The target is a DUF4240 domain-containing protein from Neisseria.

Target sequence: MNLRFAKMAQWYCEVLLLDDMSAIYILGGYMKILEEDWQCAVEFIYRILKCELADVWPHDILIKSNEYSYDGIEGYCKELANHNPINDTPLVWISPDITLTEKGKEFFSKYLIPGEQNTSQVDVNFYFIEKLKKIFDDYELSWDEQSVKFPINNQQS

Starting minibinder sequence: HHAESVIEFVKAIENSGEGPQEVAPIMMEMLPALGKAIRAIKRRLYRREERGDDDEEEEEEEEEELEELEEALKELFRIYFKFINN

All structures and outcomes described here are computed predictions, and none has been measured.

What does E70->A do in the binder's third helix? Predicted affinity falls. E70 only grazes target I94 and S95, yet the mutant cannot be placed reliably on the target. Such faint contacts do not explain the loss.

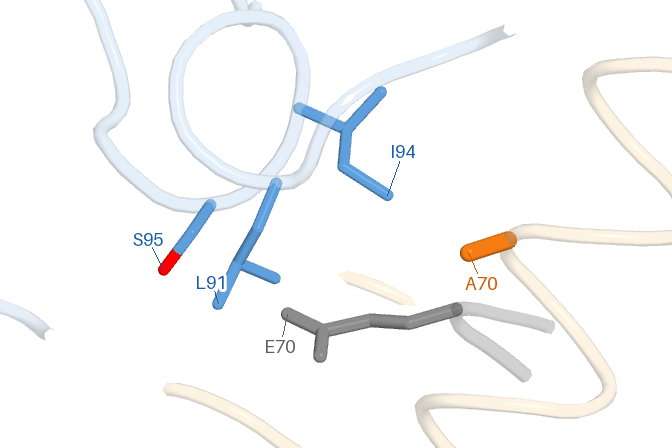
E70->A near target L91, I94 and S95, with the old side chain gray, the new one orange and target residues blue. Only one of the repeated predictions is pictured each time, with dashes for its possible hydrogen bonds; the text goes by what most predictions agree on, which may be fewer bonds.

How does the binder fare with R78->Q + I84->V, both in helix 3? Predicted affinity rises, and this mutant becomes the current lead. R78 hardly reached target N87 and T89, whereas glutamine hydrogen-bonds to T89 and the I86 backbone. V84 keeps isoleucine's contact with target K32 and adds Y30 and M31. Shorter side chains may fit these loops better, though neither replacement is tested alone.

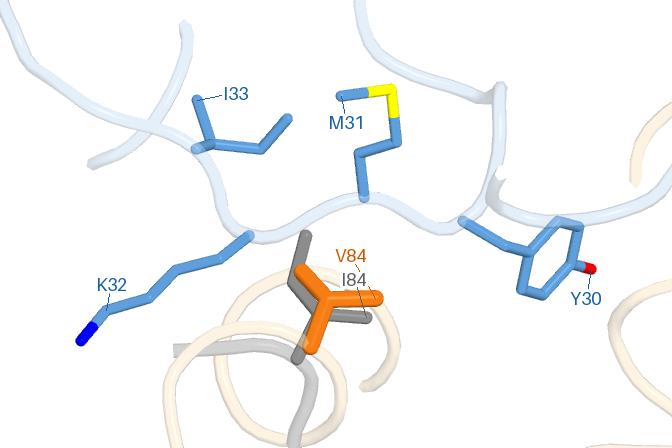
I84->V beside target Y30, M31, K32 and I33.

What happens when F81->Y adds a hydroxyl to helix 3? Predicted affinity falls sharply. F81 nestles among target I24, L27, I33, P85 and I86. Tyrosine hydrogen-bonds to the P85 backbone but leaves I24 and L27, and binder Q78 loses its hydrogen bonds. The polar tip probably draws the ring out of its hydrophobic seat.

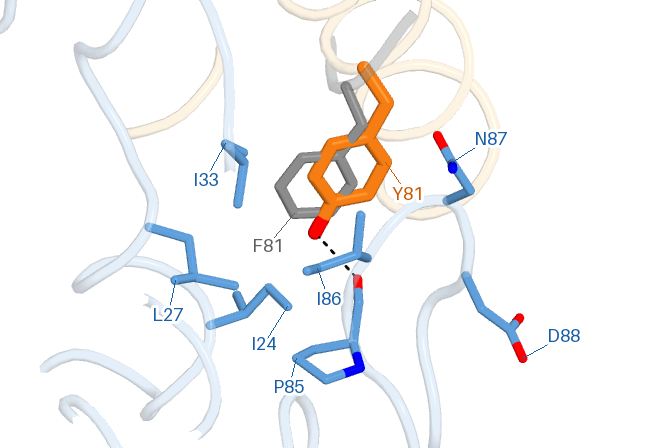
F81->Y among target I24, L27, I33, P85 and I86.

Can F77->I, one turn earlier, stand in for an aromatic ring? The result is a large fall in predicted affinity. F77 rests against target I24 and Y25, while isoleucine touches I24 and T89. Binder Q78 and Y80 also give up contacts, outweighing gains elsewhere. A branched side chain seems a poor substitute for the flat ring.

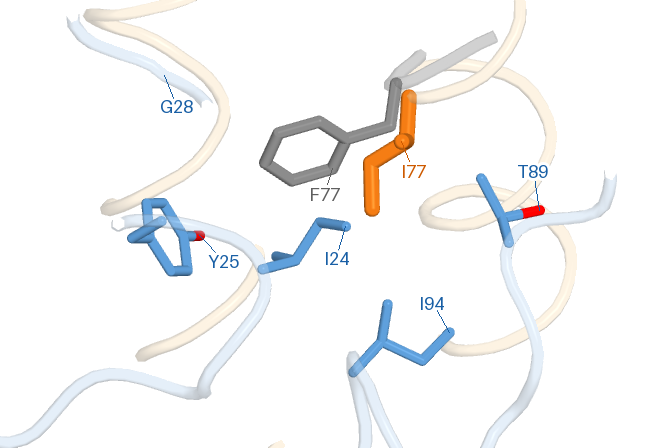
F77->I near target I24, Y25 and T89.

What follows from R39->V + Y80->T, in helices 2 and 3? Predicted affinity falls steeply, and no dependable binding arrangement emerges. R39 formed a salt bridge with target D19 and a hydrogen bond to the D20 backbone. Y80 hydrogen-bonded to the backbone of target L27, G29 and Y30. Valine lacks the charge and threonine the reach, so either could be responsible.

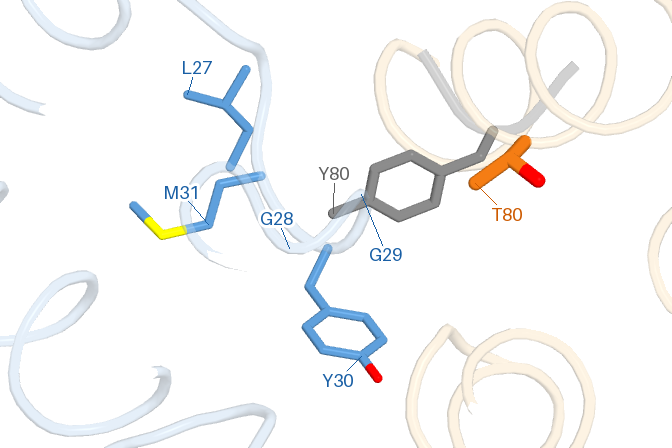
Y80->T by the target stretch from L27 to M31.

How does K42->W in helix 2 compare with the current lead? Its predicted affinity is far lower. Lysine lies along target W57 and donates a hydrogen bond to the S95 backbone, while the mutant's placement is uncertain. A bulky, rigid indole probably cannot do both jobs of that slender, amine-tipped chain.

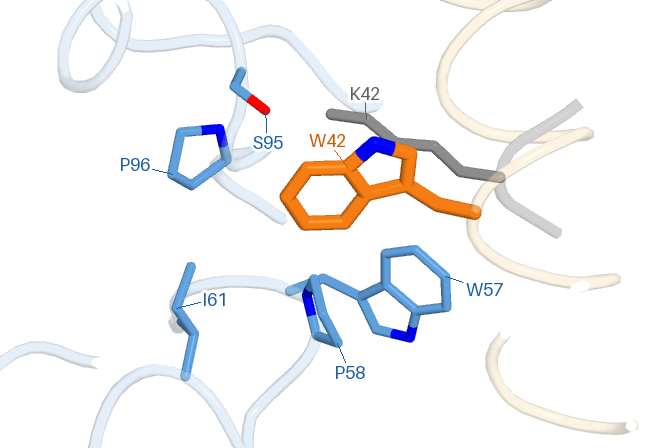
K42->W near target W57, P58 and S95.

What is the effect of P25->A in helix 2 + L73->H in helix 3? Predicted affinity rises, making this the current lead. Histidine retains leucine's contact with target I94, and also leans on and hydrogen-bonds to Y25. Binder M28 and L31 gain contact with Y25 too, although Q78 and Y80 each lose a hydrogen bond. A25 merely brushes target Y30, but removing proline may steady the helix, so either replacement could contribute.

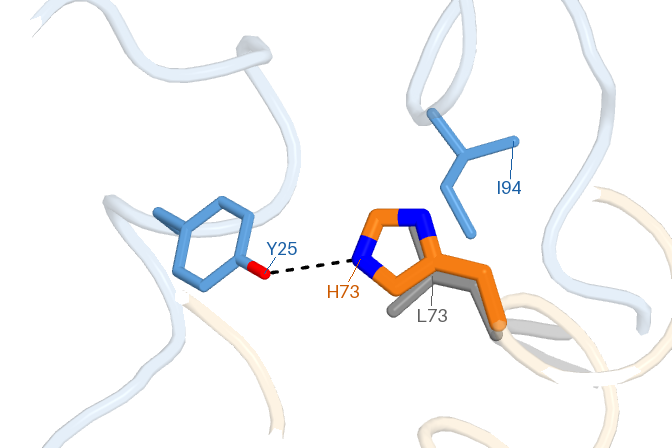
L73->H beside target Y25 and I94.

Where does A24->K in helix 2 + V84->I in helix 3 leave the binder? Predicted affinity falls a long way. Lysine touches target Y30 as alanine did, but I84 only skims Y30 and M31, where valine sat snugly. Binder H73 also loses target I94. The larger side chains may shift the fit, though this mutant cannot show which matters.

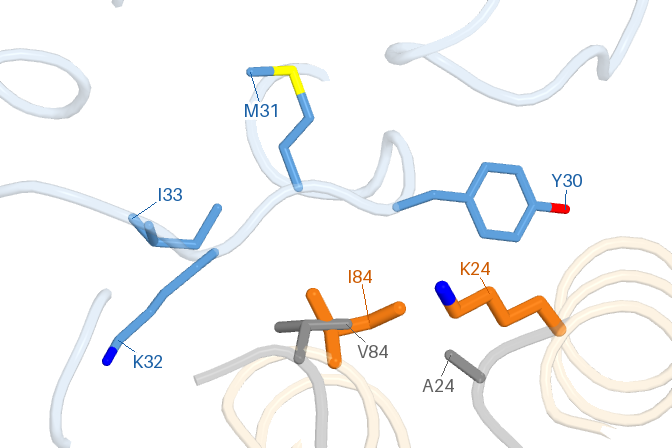
V84->I and A24->K with target Y30, M31, K32 and I33.

And if the replacements are K36->A in helix 2 + V84->I? Predicted affinity stays about level, and the current lead is kept. Binder residue 36 scarcely meets target D19 in either form, and I84 keeps valine's contacts with Y30 and M31. Isoleucine thus looks tolerable here, which points tentatively to K24 as the previous mutant's problem.

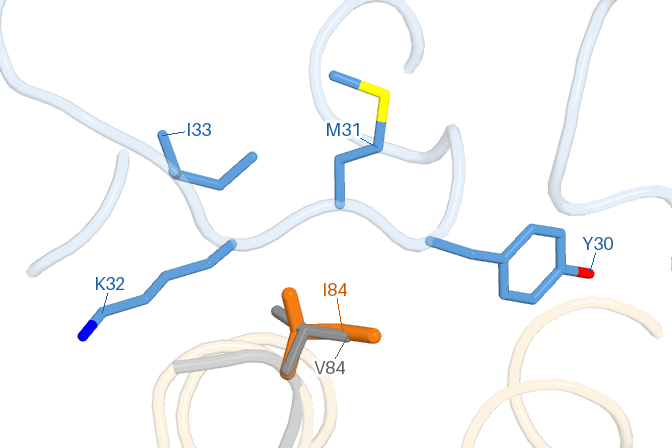
V84->I against target Y30, M31, K32 and I33.

What comes of R39->I + E70->I, one on each contacting helix? There is a steep fall in predicted affinity, with no trustworthy pose. R39 had salt bridges to target D19 and D97, whereas E70 just grazed S95. Putting a hydrophobic group into that acidic patch is a plausible cause, but replacing E70 alone was also harmful.

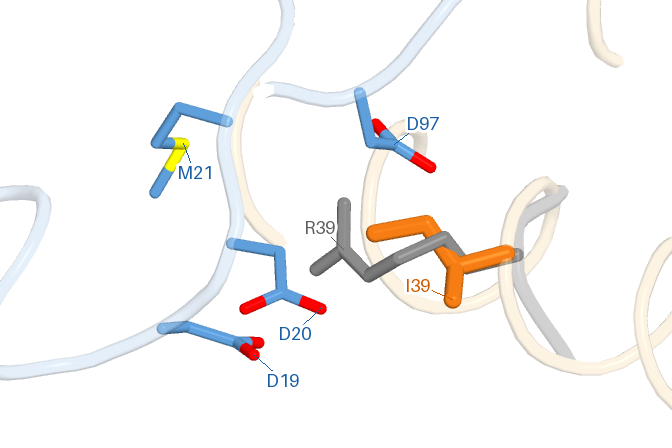
R39->I, laid onto the earlier design's pose, near target D19, D20, M21 and D97.

How do the tyrosines of A24->Y + H73->Y perform? Predicted affinity falls markedly, and the mutant docks unreliably. Binder A24 sat against target Y30, while H73 touched I94 and hydrogen-bonded to Y25. Either larger ring may crowd its site, and crowding at position 24 would fit the lysine result.

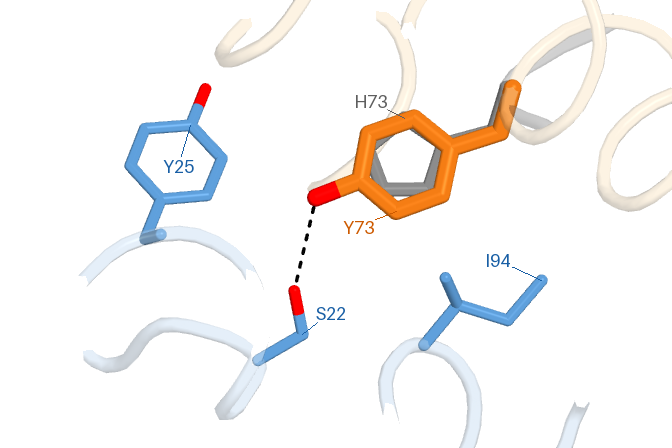
H73->Y near target S22, Y25 and I94.

What does the small, polar side chain of F77->S do in helix 3? Predicted affinity falls heavily, leaving no credible complex. In the current lead, F77 covers target I24, Y25 and I94. Serine presumably leaves this hydrophobic surface unfilled, consistent with isoleucine's poor showing.

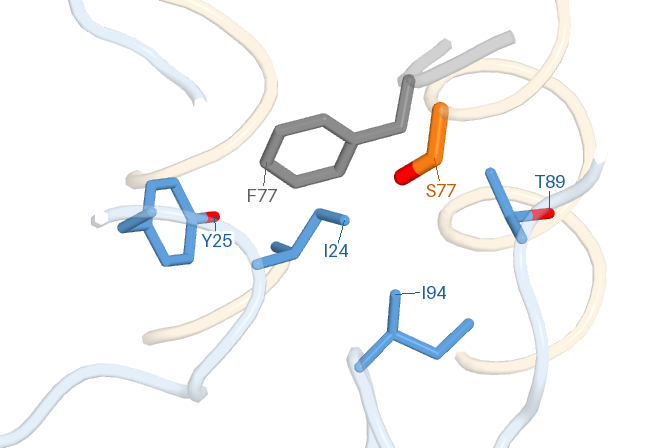
F77->S among target I24, Y25, T89 and I94.

How does A25->E + F77->Y turn out? Predicted affinity is again far below the current lead's, and the pose is unresolved. Glutamate brings charge where alanine brushed target Y30, and tyrosine brings a hydroxyl toward I24, Y25 and I94. Burying that hydroxyl may be costly, but the two effects cannot be separated.

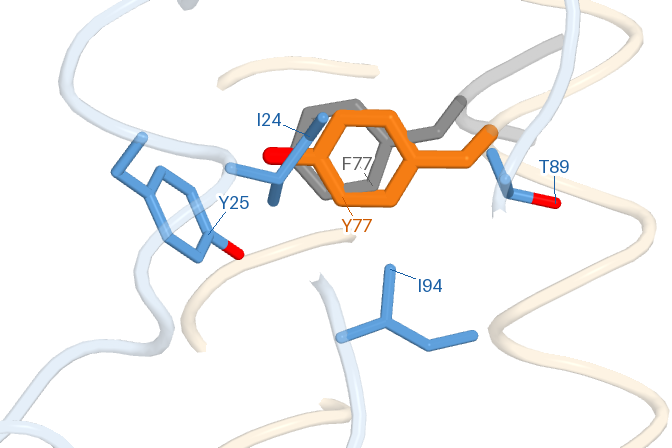
F77->Y among target I24, Y25, T89 and I94.

Does Q21->L in helix 2 alter the outcome? Predicted affinity is essentially unchanged, so the replacement is not kept. Neither side chain makes lasting contact with the target. Elsewhere, binder F81 trades target I33 for N87 and binder N85 hydrogen-bonds to N87, with no evident net benefit.

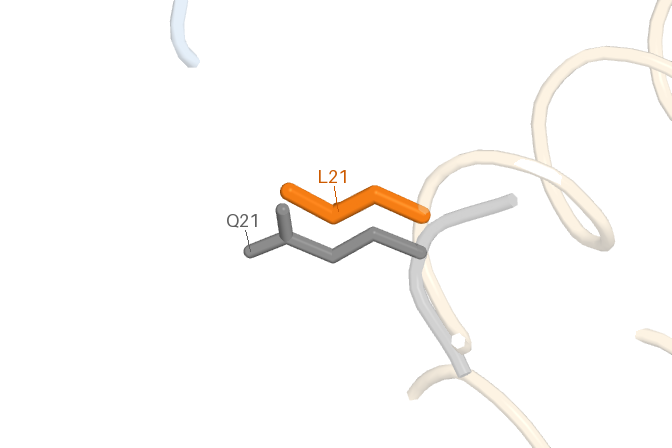
Q21->L, with no target residue close enough to be drawn.

What results from K36->P in helix 2 + Y80->R in helix 3? Predicted affinity falls greatly, and the binder finds no convincing position. Y80 lay against target G28 and Y30 and hydrogen-bonded to the G29 and Y30 backbone, a fit that flexible arginine may not reproduce. K36 hardly touched target D19, but proline, unlike alanine, could kink the helix.

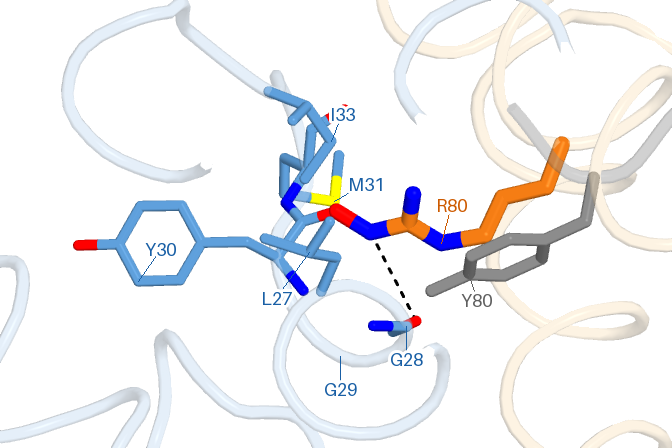
Y80->R beside target G28, G29 and Y30.

What about P32->M in helix 2? Predicted affinity rises, and the mutant takes over as the current lead. Proline touched only target Y25, whereas methionine also reaches W11, V15, M21 and E116. Its long, flexible chain appears to fill a largely hydrophobic pocket, and losing proline may help the helix. The gain comes despite binder R39 losing its salt bridge to target D97.

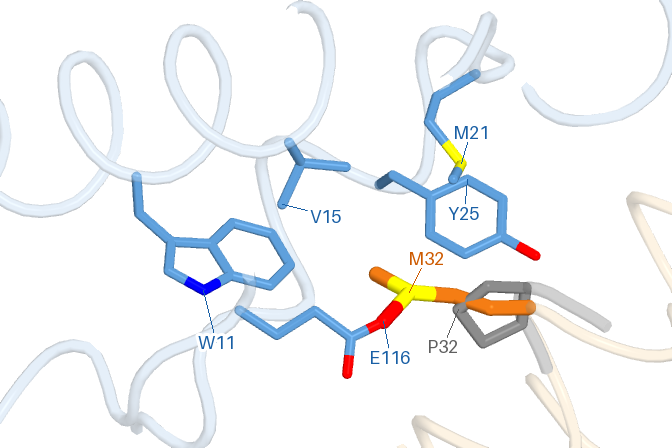
P32->M among target W11, V15, M21, Y25 and E116.

How does F77->Y + N85->W, both in helix 3, affect the design? Predicted affinity falls substantially. Y77 hydrogen-bonds to the target's I24 backbone but abandons Y25 and I94. W85 keeps asparagine's K32 contact and hydrogen bond to the I33 backbone, and adds I86 and a backbone bond with M31. Meanwhile, binder M32 loses target Y25 and F81 loses I86. The new bonds apparently fail to repay the lost packing, though neither replacement is isolated.

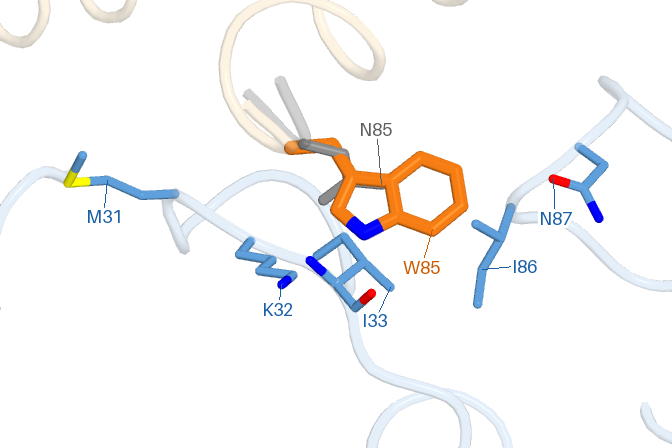
N85->W near target M31, K32, I33 and I86.

The best design overall carries P25->A + P32->M + L73->H + R78->Q + I84->V. Its predicted affinity is far above that of the start, and its interface is modelled with confidence.

Final sequence: HHAESVIEFVKAIENSGEGPQEVAAIMMEMLMALGKAIRAIKRRLYRREERGDDDEEEEEEEEEELEELEEAHKELFQIYFKFVNN

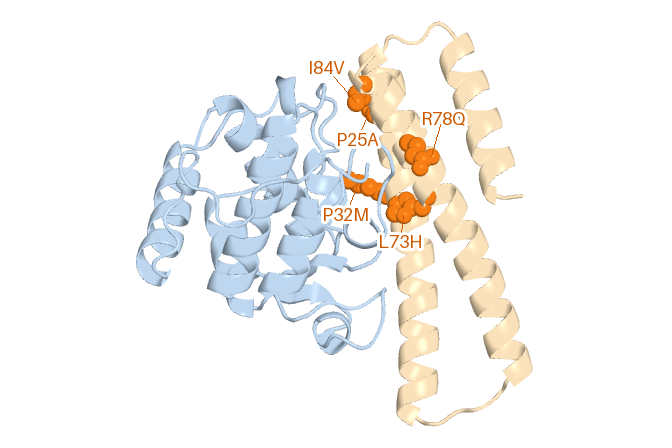
The final complex, with the target pale blue, the binder pale orange and side chains that differ from the start as orange spheres.

What does this target want from a binder? The predictions favor phenylalanine at binder positions 77 and 81, covering the hydrophobic surface around target I24, Y25, L27, I33 and I94, and methionine at 32, reaching W11, V15 and M21. They favor lysine at 42 along target W57, and designs that keep arginine at 39 and 43 facing target D19, D20 and D97. Binder H73, Q78, Y80 and N85 supply hydrogen bonds to target Y25, T89, the G28 to Y30 loop and I33, respectively, though none was tested alone.

Binder position 21 appears permissive, 36 seems to accept alanine, and 84 valine or isoleucine. The predictions argue against adding a hydroxyl to either phenylalanine, shrinking F77, putting tryptophan at 42 or replacing E70 with alanine. On the weaker evidence of paired replacements, they also disfavor bulk at 24, proline at 36 and the loss of R39 or Y80.